Sequence changes in a nanobody against a DUF4258 domain-containing protein from Chloroflexota

The target is a DUF4258 domain-containing protein from Chloroflexota, and the sequence used may be one domain of it. Residues are numbered sequentially along each chain.

Target sequence: MQIIYTRHARQRMKKRKVTTKQVEETLTYPDKVEPGDNGGDIAIRRYGGREVRVIYGEPEENNYVVYTVIKPRIR

Starting nanobody sequence: EVQLVESGGGLVQAGGSLGLSCSASGLTLSLAINGWYRQAPGKQREFVARIYPNGVTFYADTVKGRFTISRDNAKNTVYLQMNSLKPEDTAVYYCSSFEIFSPTYWGQGTLVTVSS

Modelled complex:
């Protein structure tokens, strides 16, 4: 499986201090996965008092495209 | 050599049930993300269900509530239980196994035909 980061995703990762390692862990070992819009998915993994949410798609088999990341506070 | 072998396909009447299995050799399924995909004639292959190494599952909306993916680590086998089958579920079903930054492995497929 390959992971491709859009320009928007890279900008959001920098702004929200989400590492490529955290994205990889979230995509491989999510705590949950939810459907997103337009056939994309949301992989979610807890990191302390926050979640890392990776919004991604699989436009071709074996190629994940990360569209954006969100890092909301838990509770 | 890595091999994934699907079995359990066949002809079933609408409303019926069918269980598919995918046995692996040359890799350990519990360390990978495993999935089921399907391809109907004249259509693109589409996602059906996925199970992660930690046991989390995810389903396509069209099968949610009717299909269940599971894994038996001791048998190195992943399953797809299909209930309440519809003619629209007719397709060749493929199992897959993949890890991040590694090649994806595919089975040869098993045909499921749902008659009205």
């Amino acid at each position: 499986m390959q992971i491709i980061y859009t320009r928007h995703a890279r900008q959001r990762m920098k702004k929200r201090k989400v590492t490529t390692k955290q994205v990889e862990e979230t995509l491989t070992y999510p705590d949950k996965v939810e459907p997103g819009d337009n056939g994309g998915d949301i992989a979610i993994r807890r990191y302390g008092g926050r979640e890392v949410r990776v919004i991604y798609g699989e436009p071709e088999e074996n190629n994940y495209v990360v569209y954006t990341v969100i890092k909301p506070r838990i509770r | 050599e890595v091999q994934l072998v699907e079995s359990g396909g066949g002809l079933v009447q609408a409303g019926g049930s069918l269980g598919l299995s995918c046995s692996a050799s040359g890799l350990t399924l519990s360390l990978a993300i495993n999935g089921w995909y399907r391809q109907a004639p004249g259509k693109q292959r589409e996602f059906v269900a996925r199970i992660y190494p930690n046991g989390v599952t995810f389903y396509a909306d069209t099968v949610k509530g009717r299909f269940t993916i599971s894994r038996d680590n001791a048998k190195n086998t992943v399953y797809l239980q299909m209930n309440s089958l519809k003619p629209e579920d007719t397709a060749v079903y493929y199992c897959s196994s993949f890890e991040i930054f590694s090649p994806t492995y595919w089975g040869q497929g098993t045909l499921v035909t749902v008659s009205s």

All structures and binding effects described here are computed estimates, not measurements, and would need experimental confirmation.

The first variant carries two substitutions in CDR2 of the nanobody, Y52K and V56N. In the starting design, which serves as the first current lead, Tyr52 rests against Pro30 and Val33 of the target, while Val56 makes only slight contact with the target's Pro30, Asp31, Lys32 and Val33. Predicted binding is strongly reduced, and the current lead stays as it is. The model does not place this variant with confidence, so its new contacts cannot be read. Lysine lacks the aromatic ring that covers Pro30 and Val33, and asparagine is more polar than valine; either loss may contribute, and the pair cannot be separated.

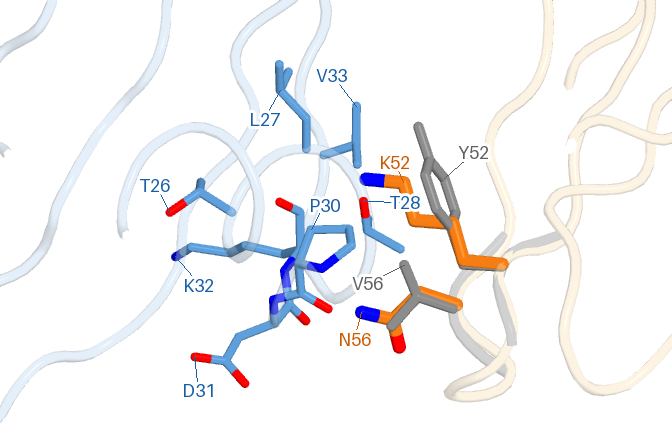
Close-up of Y52K and V56N laid onto the earlier design's pose, with the old side chains gray, the new ones orange and target residues, including Pro30 and Val33, blue. Throughout, dashed lines are the polar contacts of just the one model drawn; the text counts only contacts that most of the models share.

The next variant changes another CDR2 residue, F58Y. Phe58 of the binder lies against the target's Val33 and Asp41. The substitution is computed to be favorable, and F58Y is carried forward into the current lead. Tyr58 keeps both contacts, adds one with Glu34 and forms a hydrogen bond to Asp41. A likely reason is that the added hydroxyl gives the acidic Asp41 a polar partner while the ring still covers Val33.

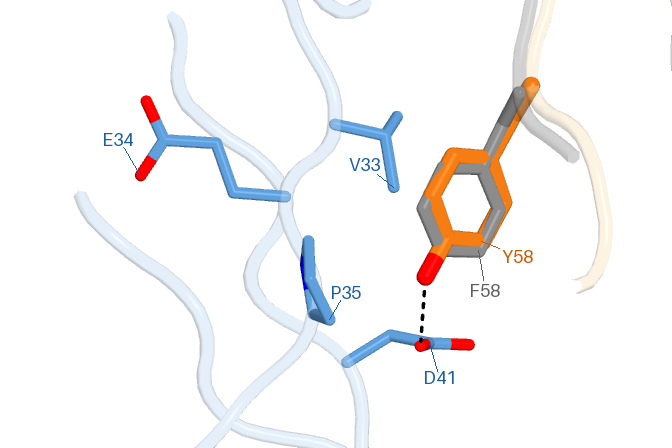
Close-up of F58Y with the target's Val33, Glu34, Pro35 and Asp41.

In CDR3, the substitution F101E is tested. The backbone of Phe101 hydrogen-bonds with the backbone of the target's Met1, and its side chain leans on the target's Glu24. Predicted binding is essentially unchanged, so Phe101 is retained. Glu101 keeps the backbone hydrogen bond but brings its negative charge near that of Glu24, while Pro53 of the binder gains contact with the target's Thr28. The preserved backbone bond may explain why so marked a change in side chain costs so little.

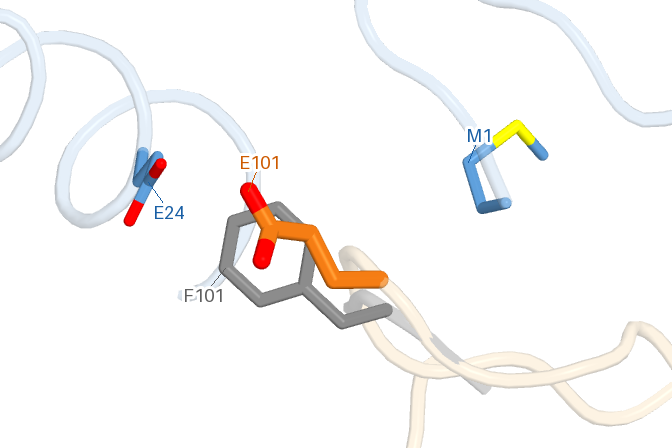
Close-up of F101E with the target's Met1 and Glu24.

Position 58 is then revisited with Y58S. In the current lead, Tyr58 touches the target's Val33, Glu34 and Asp41 and hydrogen-bonds to Asp41. This substitution is predicted to diminish binding, and Tyr58 stays. Ser58 retains only the contact with Val33. Serine does have a hydroxyl, but its side chain is much smaller, which probably leaves both the Asp41 bond and most of the covered surface out of reach.

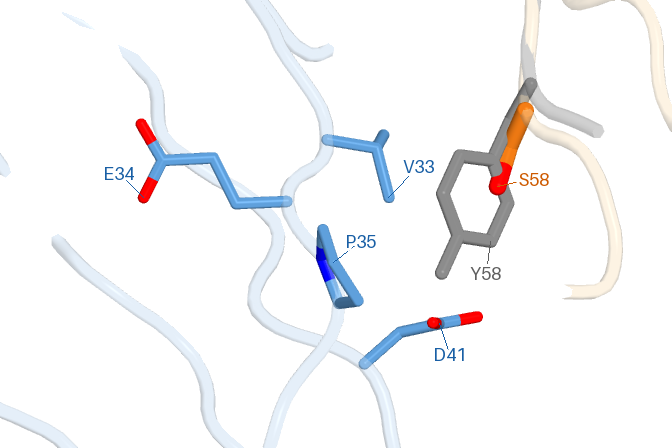
Close-up of Y58S with the target's Val33, Glu34, Pro35 and Asp41.

The substitution T104S lies near the end of CDR3, where Thr104 sits against the target's Asn62. The computed effect on binding is negligible, and the current lead keeps Thr104. Ser104 still touches Asn62 and gains a hydrogen bond to it. The contacts do not show why this extra bond brings no predicted benefit, although the loss of threonine's methyl group may offset it.

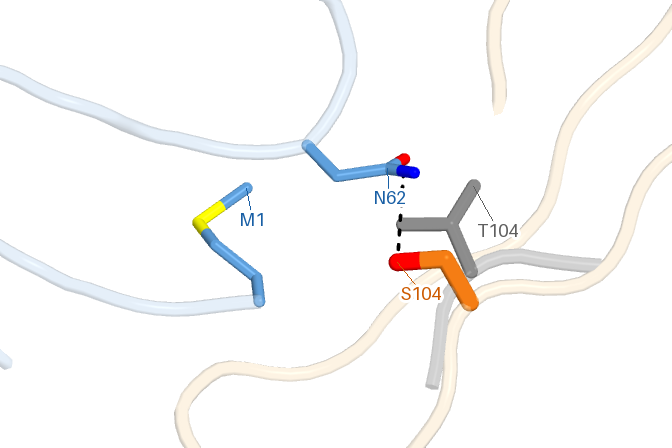
Close-up of T104S with the target's Met1 and Asn62.

In CDR1, the variant I33Y replaces a residue that contacts the target's Thr28. Predicted binding is strongly reduced, and Ile33 is kept. No reliable placement of the variant emerges, so the fate of the Thr28 contact is unknown. Tyrosine is larger than isoleucine and may not fit in the space available.

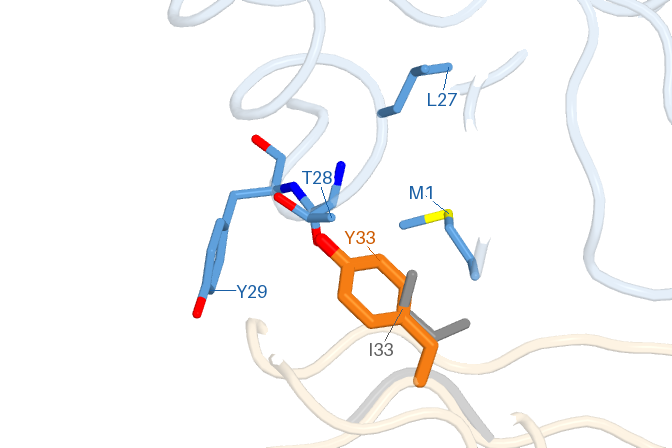
Close-up of I33Y laid onto the earlier design's pose, with the target's Met1, Leu27, Thr28 and Tyr29.

The substitution P53W returns to CDR2, where Pro53 lies against the target's Tyr29. It is computed to be strongly unfavorable, and the current lead is retained. The model gives no dependable position for Trp53. Tryptophan could in principle stack on a tyrosine, but it is far bulkier than proline, and that bulk is a plausible cause of the loss.

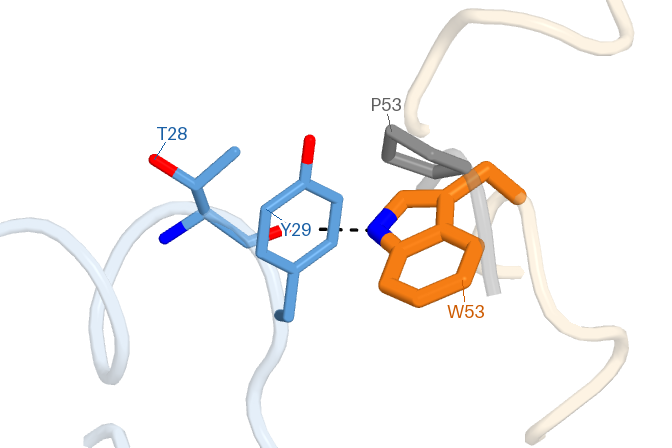
Close-up of P53W with the target's Thr28 and Tyr29.

Two loops change at once in the variant Y58V and F98W. Tyr58 in CDR2 contacts the target's Val33, Glu34 and Asp41, with its hydrogen bond to Asp41, and Phe98 in CDR3 contacts the target's Met1, Asn62 and Tyr64. The pair is predicted to diminish binding severely, and neither substitution is adopted. Again the variant has no trustworthy modelled pose. Valine cannot supply the hydrogen bond to Asp41, and tryptophan is larger than phenylalanine, but the result does not show which substitution matters more.

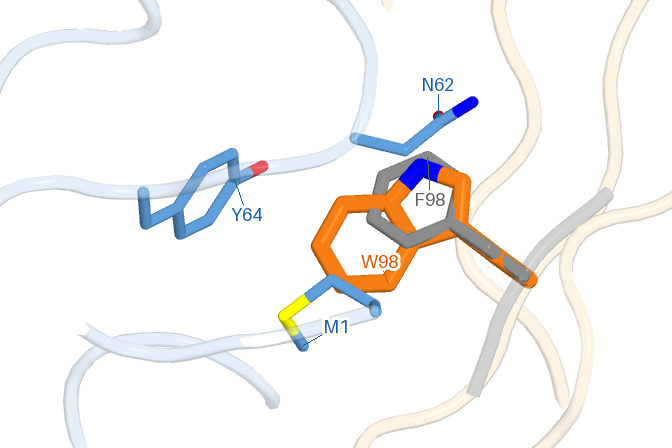
Close-up of F98W with the target's Met1, Asn62 and Tyr64.

The next variant combines Y52F in CDR2 with I100L in CDR3. Tyr52 covers the target's Pro30 and Val33, and Ile100 contacts the target's Met1, Ile3 and Glu24. Predicted binding is improved, and both substitutions enter the current lead. Phe52 and Leu100 touch the same target residues as their predecessors, so the contacts do not explain the gain. Both replacements keep a nonpolar surface against a largely nonpolar patch, and their separate contributions remain unknown.

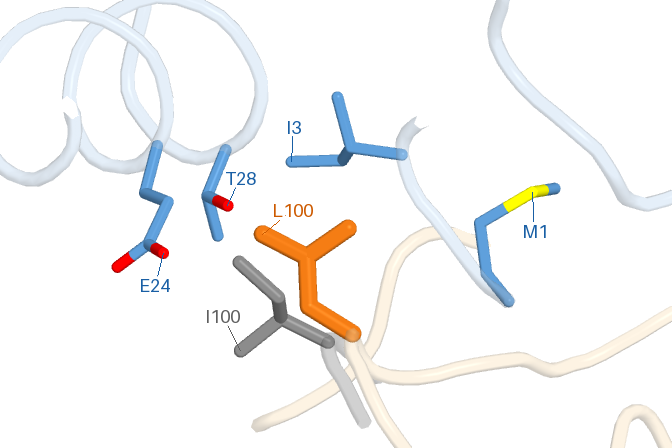
Close-up of I100L with the target's Met1, Ile3, Glu24 and Thr28.

The substitution N54R affects a CDR2 residue that rests against the target's Tyr29 and uses its side chain to hydrogen-bond to the backbone of the target's Pro30. Predicted binding is reduced, and Asn54 is retained. Arg54 still touches Tyr29 and forms a salt bridge with the target's Asp31, but the bond to Pro30 is gone and the new positive charge lies near the target's Arg45. Elsewhere in the binder, Val56 exchanges its contact with Pro30 for contacts with Asp31 and Lys32, and Glu99 loses a backbone hydrogen bond with Met1. The new salt bridge apparently does not compensate for these losses and the nearby like charge.

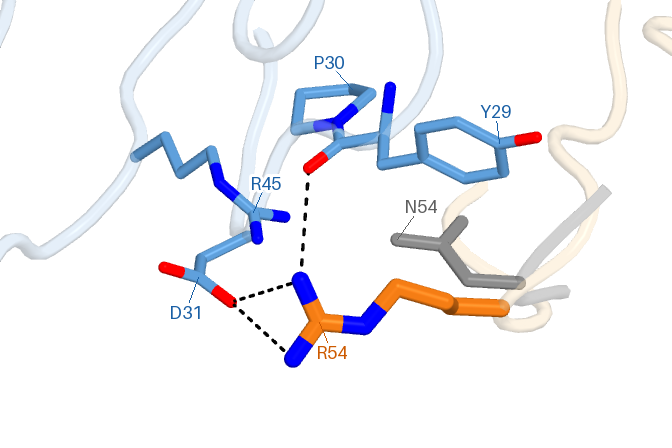
Close-up of N54R with the target's Tyr29, Pro30, Asp31 and Arg45.

Position 53 is tested again with P53E. In the current lead, Pro53 contacts both Thr28 and Tyr29 of the target. The substitution is computed to be strongly unfavorable, and proline remains. No confident arrangement is available for Glu53. A charged side chain is a poor substitute for proline's nonpolar surface here, though charge cannot be the whole story at this position, since the uncharged Trp53 is also strongly disfavored in the predictions.

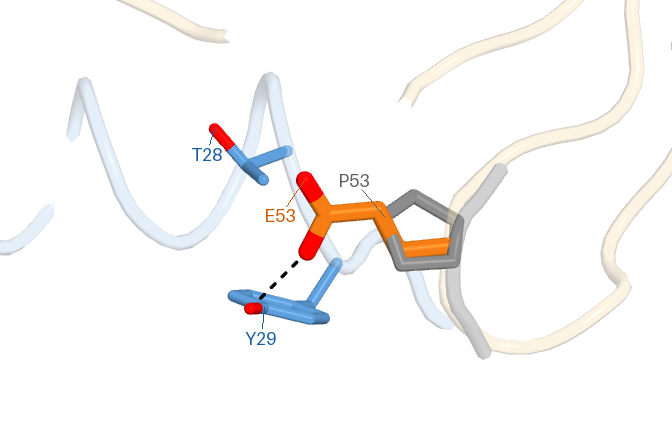
Close-up of P53E with the target's Thr28 and Tyr29.

In CDR3, the substitution T104V replaces the threonine that sits against the target's Asn62. It is predicted to boost binding, and Val104 joins the current lead. Val104 touches Met1 as well as Asn62. Other binder residues also gain contacts: Val56 with Asp31, Leu100 with Tyr64 and Phe101 with Ile3. The backbone hydrogen bond between Glu99 and Met1 is lost. Valine is similar in size to threonine but nonpolar, which probably suits the side chain of Met1 better.

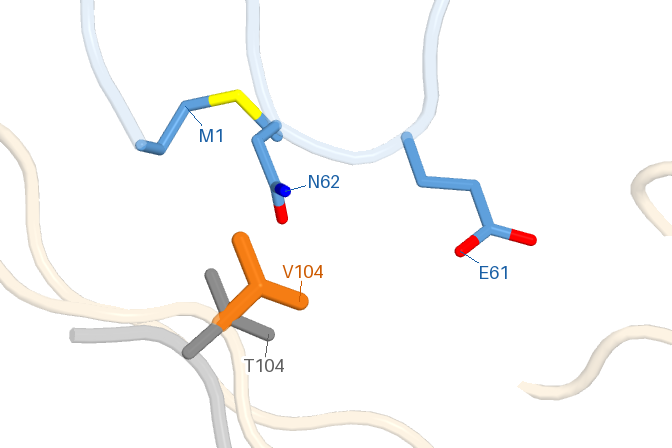
Close-up of T104V with the target's Met1, Glu61 and Asn62.

The substitution S102G also falls in CDR3, where the backbone of Ser102 hydrogen-bonds with the backbone of Met1. Predicted binding is unchanged to any meaningful degree, and Ser102 stays for now. Gly102 makes the same backbone bond, and Phe52 of the binder gains contact with the target's Thr28. Since the recorded contact comes from the backbone, removing the serine side chain would be expected to matter little.

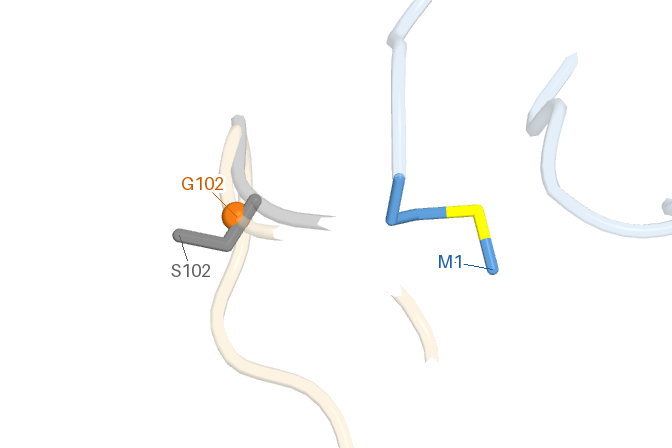
Close-up of S102G with the target's Met1.

Three substitutions come together in the next variant: F52I and P53L in CDR2, and P103V in CDR3. Phe52 covers the target's Pro30 and Val33, Pro53 lies against Thr28 and Tyr29, and Pro103 only grazes Met1. Predicted binding is strongly reduced, and none of the three is carried forward. The model offers no confident pose from which to read new contacts. Isoleucine and leucine are nonpolar, so polarity is an unlikely cause; the loss of the aromatic ring at position 52 may contribute, but the three effects cannot be told apart.

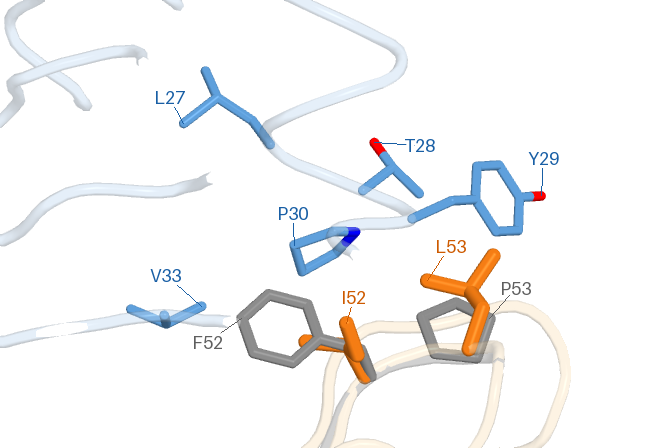
Close-up of P53L and F52I laid onto the earlier design's pose, with the target's Leu27, Thr28, Tyr29, Pro30 and Val33.

Another triple variant carries F52Y, Y58F and F101G. Phe52 rests on the target's Pro30 and Val33. Tyr58 contacts Val33, Glu34, Pro35 and Asp41 and hydrogen-bonds to Asp41, while Phe101 contacts Ile3 and Glu24 and bonds to Met1 through its backbone. The combination is computed to be strongly unfavorable, and the current lead is kept. Tyr52 and Phe58 touch the same residues as before, but the bond to Asp41 disappears, and Gly101 keeps only its backbone bond. Pro53 loses Thr28 and Leu100 loses Tyr64. In return, Tyr37 of the binder gains contact with Glu61 and a hydrogen bond to Asn62, and Arg50 gains a hydrogen bond to Tyr64. The lost Asp41 bond is a plausible contributor, but the contacts do not fully account for so large a drop.

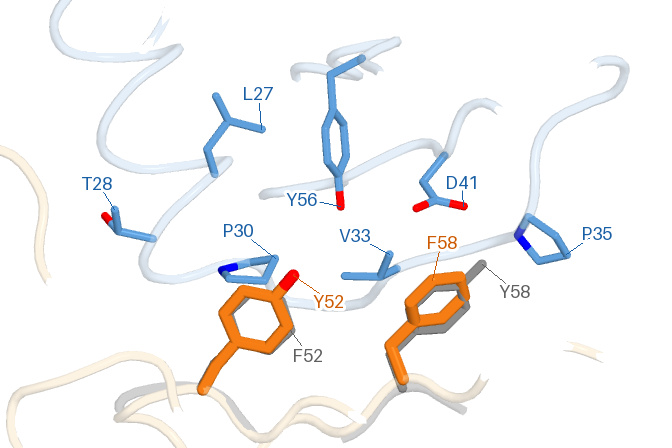
Close-up of Y58F and F52Y with the target's Leu27, Thr28, Pro30, Val33, Pro35, Asp41 and Tyr56.

The substitution E99Y changes a CDR3 residue with only marginal contact to Met1. Its predicted effect is neutral, and Glu99 remains. Tyr99 is just as peripheral, while Ile33 of the binder gains contact with Thr28. A side chain with so little contact to the target can plausibly change in size and charge at little cost.

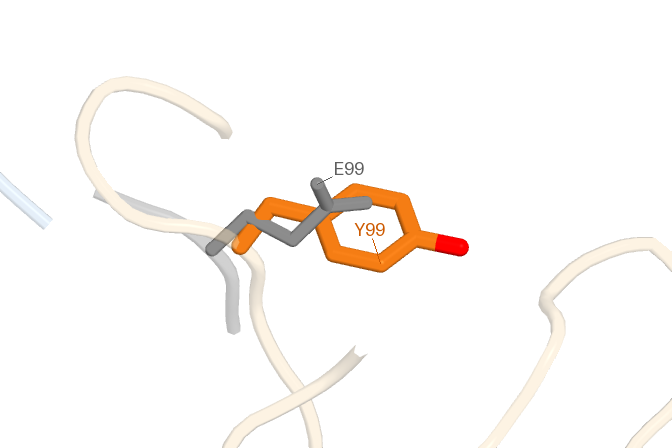
Close-up of E99Y, with no target residue close enough to be drawn.

The next variant combines I33T in CDR1 with E99K and S102G in CDR3. In the current lead, Ile33 has only slight contact with the target's Leu27, Thr28 and Tyr64, Glu99 grazes Met1, and Ser102 bonds to Met1 through its backbone. Predicted binding is improved, and all three substitutions are carried forward. Thr33 has no lasting contact with the target, Lys99 remains marginal, and Gly102 preserves the backbone bond. These contacts do not explain the gain. S102G alone has a neutral predicted effect in an earlier background, but I33T and E99K are not tested separately.

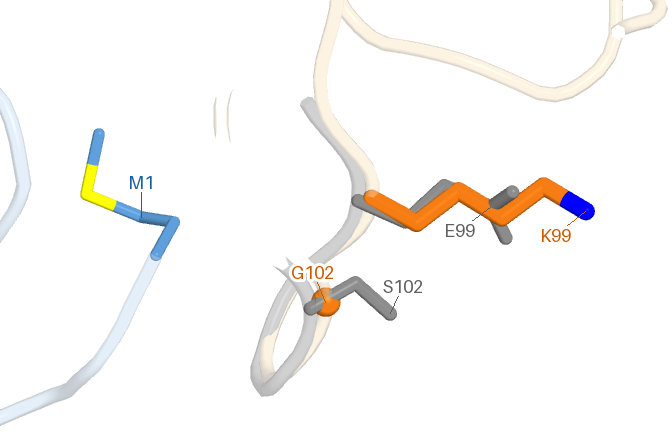
Close-up of S102G and E99K with the target's Met1.

Two neighboring CDR3 residues change in the variant K99Y and L100R. Lys99 makes marginal contact with Met1, whereas Leu100 lies against the target's Met1, Ile3, Glu24 and Tyr64. Predicted binding is strongly reduced, and the current lead stands. The variant has no confidently modelled pose. Arginine could in principle pair with Glu24, but it puts a charge where leucine meets Met1 and Ile3, which is a plausible source of the loss. Tyr99 is tolerated in an earlier background, though this pair does not isolate either effect.

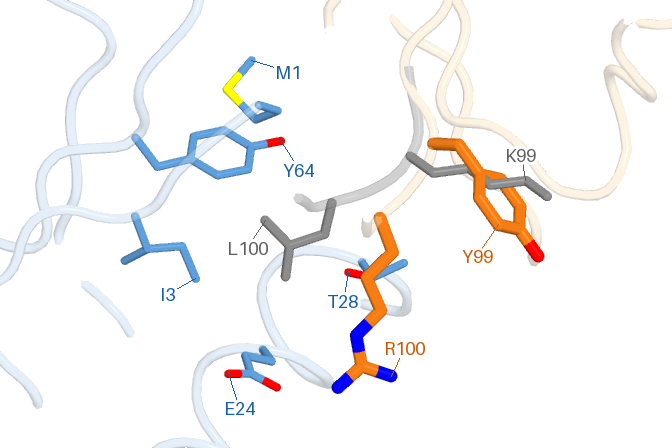
Close-up of L100R and K99Y laid onto the earlier design's pose, with the target's Met1, Ile3, Glu24, Thr28 and Tyr64.

The best design overall is therefore the variant that brings in I33T, E99K and S102G on top of F58Y, Y52F, I100L and T104V. Its predicted binding is much stronger than that of the starting design.

Best nanobody sequence: EVQLVESGGGLVQAGGSLGLSCSASGLTLSLATNGWYRQAPGKQREFVARIFPNGVTYYADTVKGRFTISRDNAKNTVYLQMNSLKPEDTAVYYCSSFKLFGPVYWGQGTLVTVSS

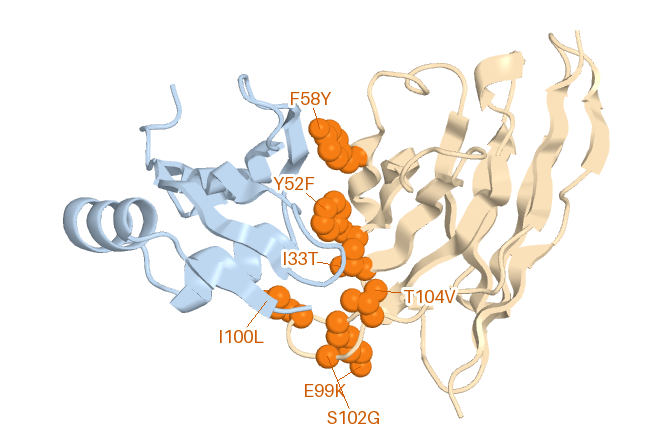
The whole final complex, with the target pale blue, the binder pale orange and the side chains that differ from the starting design shown as orange spheres.

Taken together, the predictions favor a binder that meets this target with two mostly nonpolar surfaces, supplemented by a few well-placed polar bonds. In CDR2, position 52 calls for an aromatic side chain over Pro30 and Val33; phenylalanine is in the best design, although its advantage over tyrosine is never isolated. Position 53 favors proline against Thr28 and Tyr29, as both tryptophan and glutamate are strongly disfavored. Asn54 is preferred to arginine, which gains a salt bridge but loses the bond to the backbone of Pro30. Position 58 favors tyrosine, which combines a ring over Val33 with a hydrogen bond to Asp41; phenylalanine and serine each fall short of it in single substitutions.

In CDR3, position 100 suits a nonpolar side chain near Met1, Ile3 and Tyr64, and arginine there is best avoided, with the caution that it is tested only alongside K99Y. Phe98 lies against Met1 and Tyr64, and its one replacement, tryptophan, appears only in a failed pair. Valine is favored over threonine at position 104, where it meets Met1 and Asn62. Positions 101 and 102 bond to Met1 through their backbones, so their side chains appear more replaceable, although glycine at 101 occurs in a strongly unfavorable triple variant. Position 99 tolerates varied side chains, and position 33 accepts threonine but not tyrosine in the predictions. In the framework and CDR2, Arg45 and Arg50 form salt bridges with the target's Glu61 and Glu58; neither is varied, so keeping them is a sensible default, not a tested rule.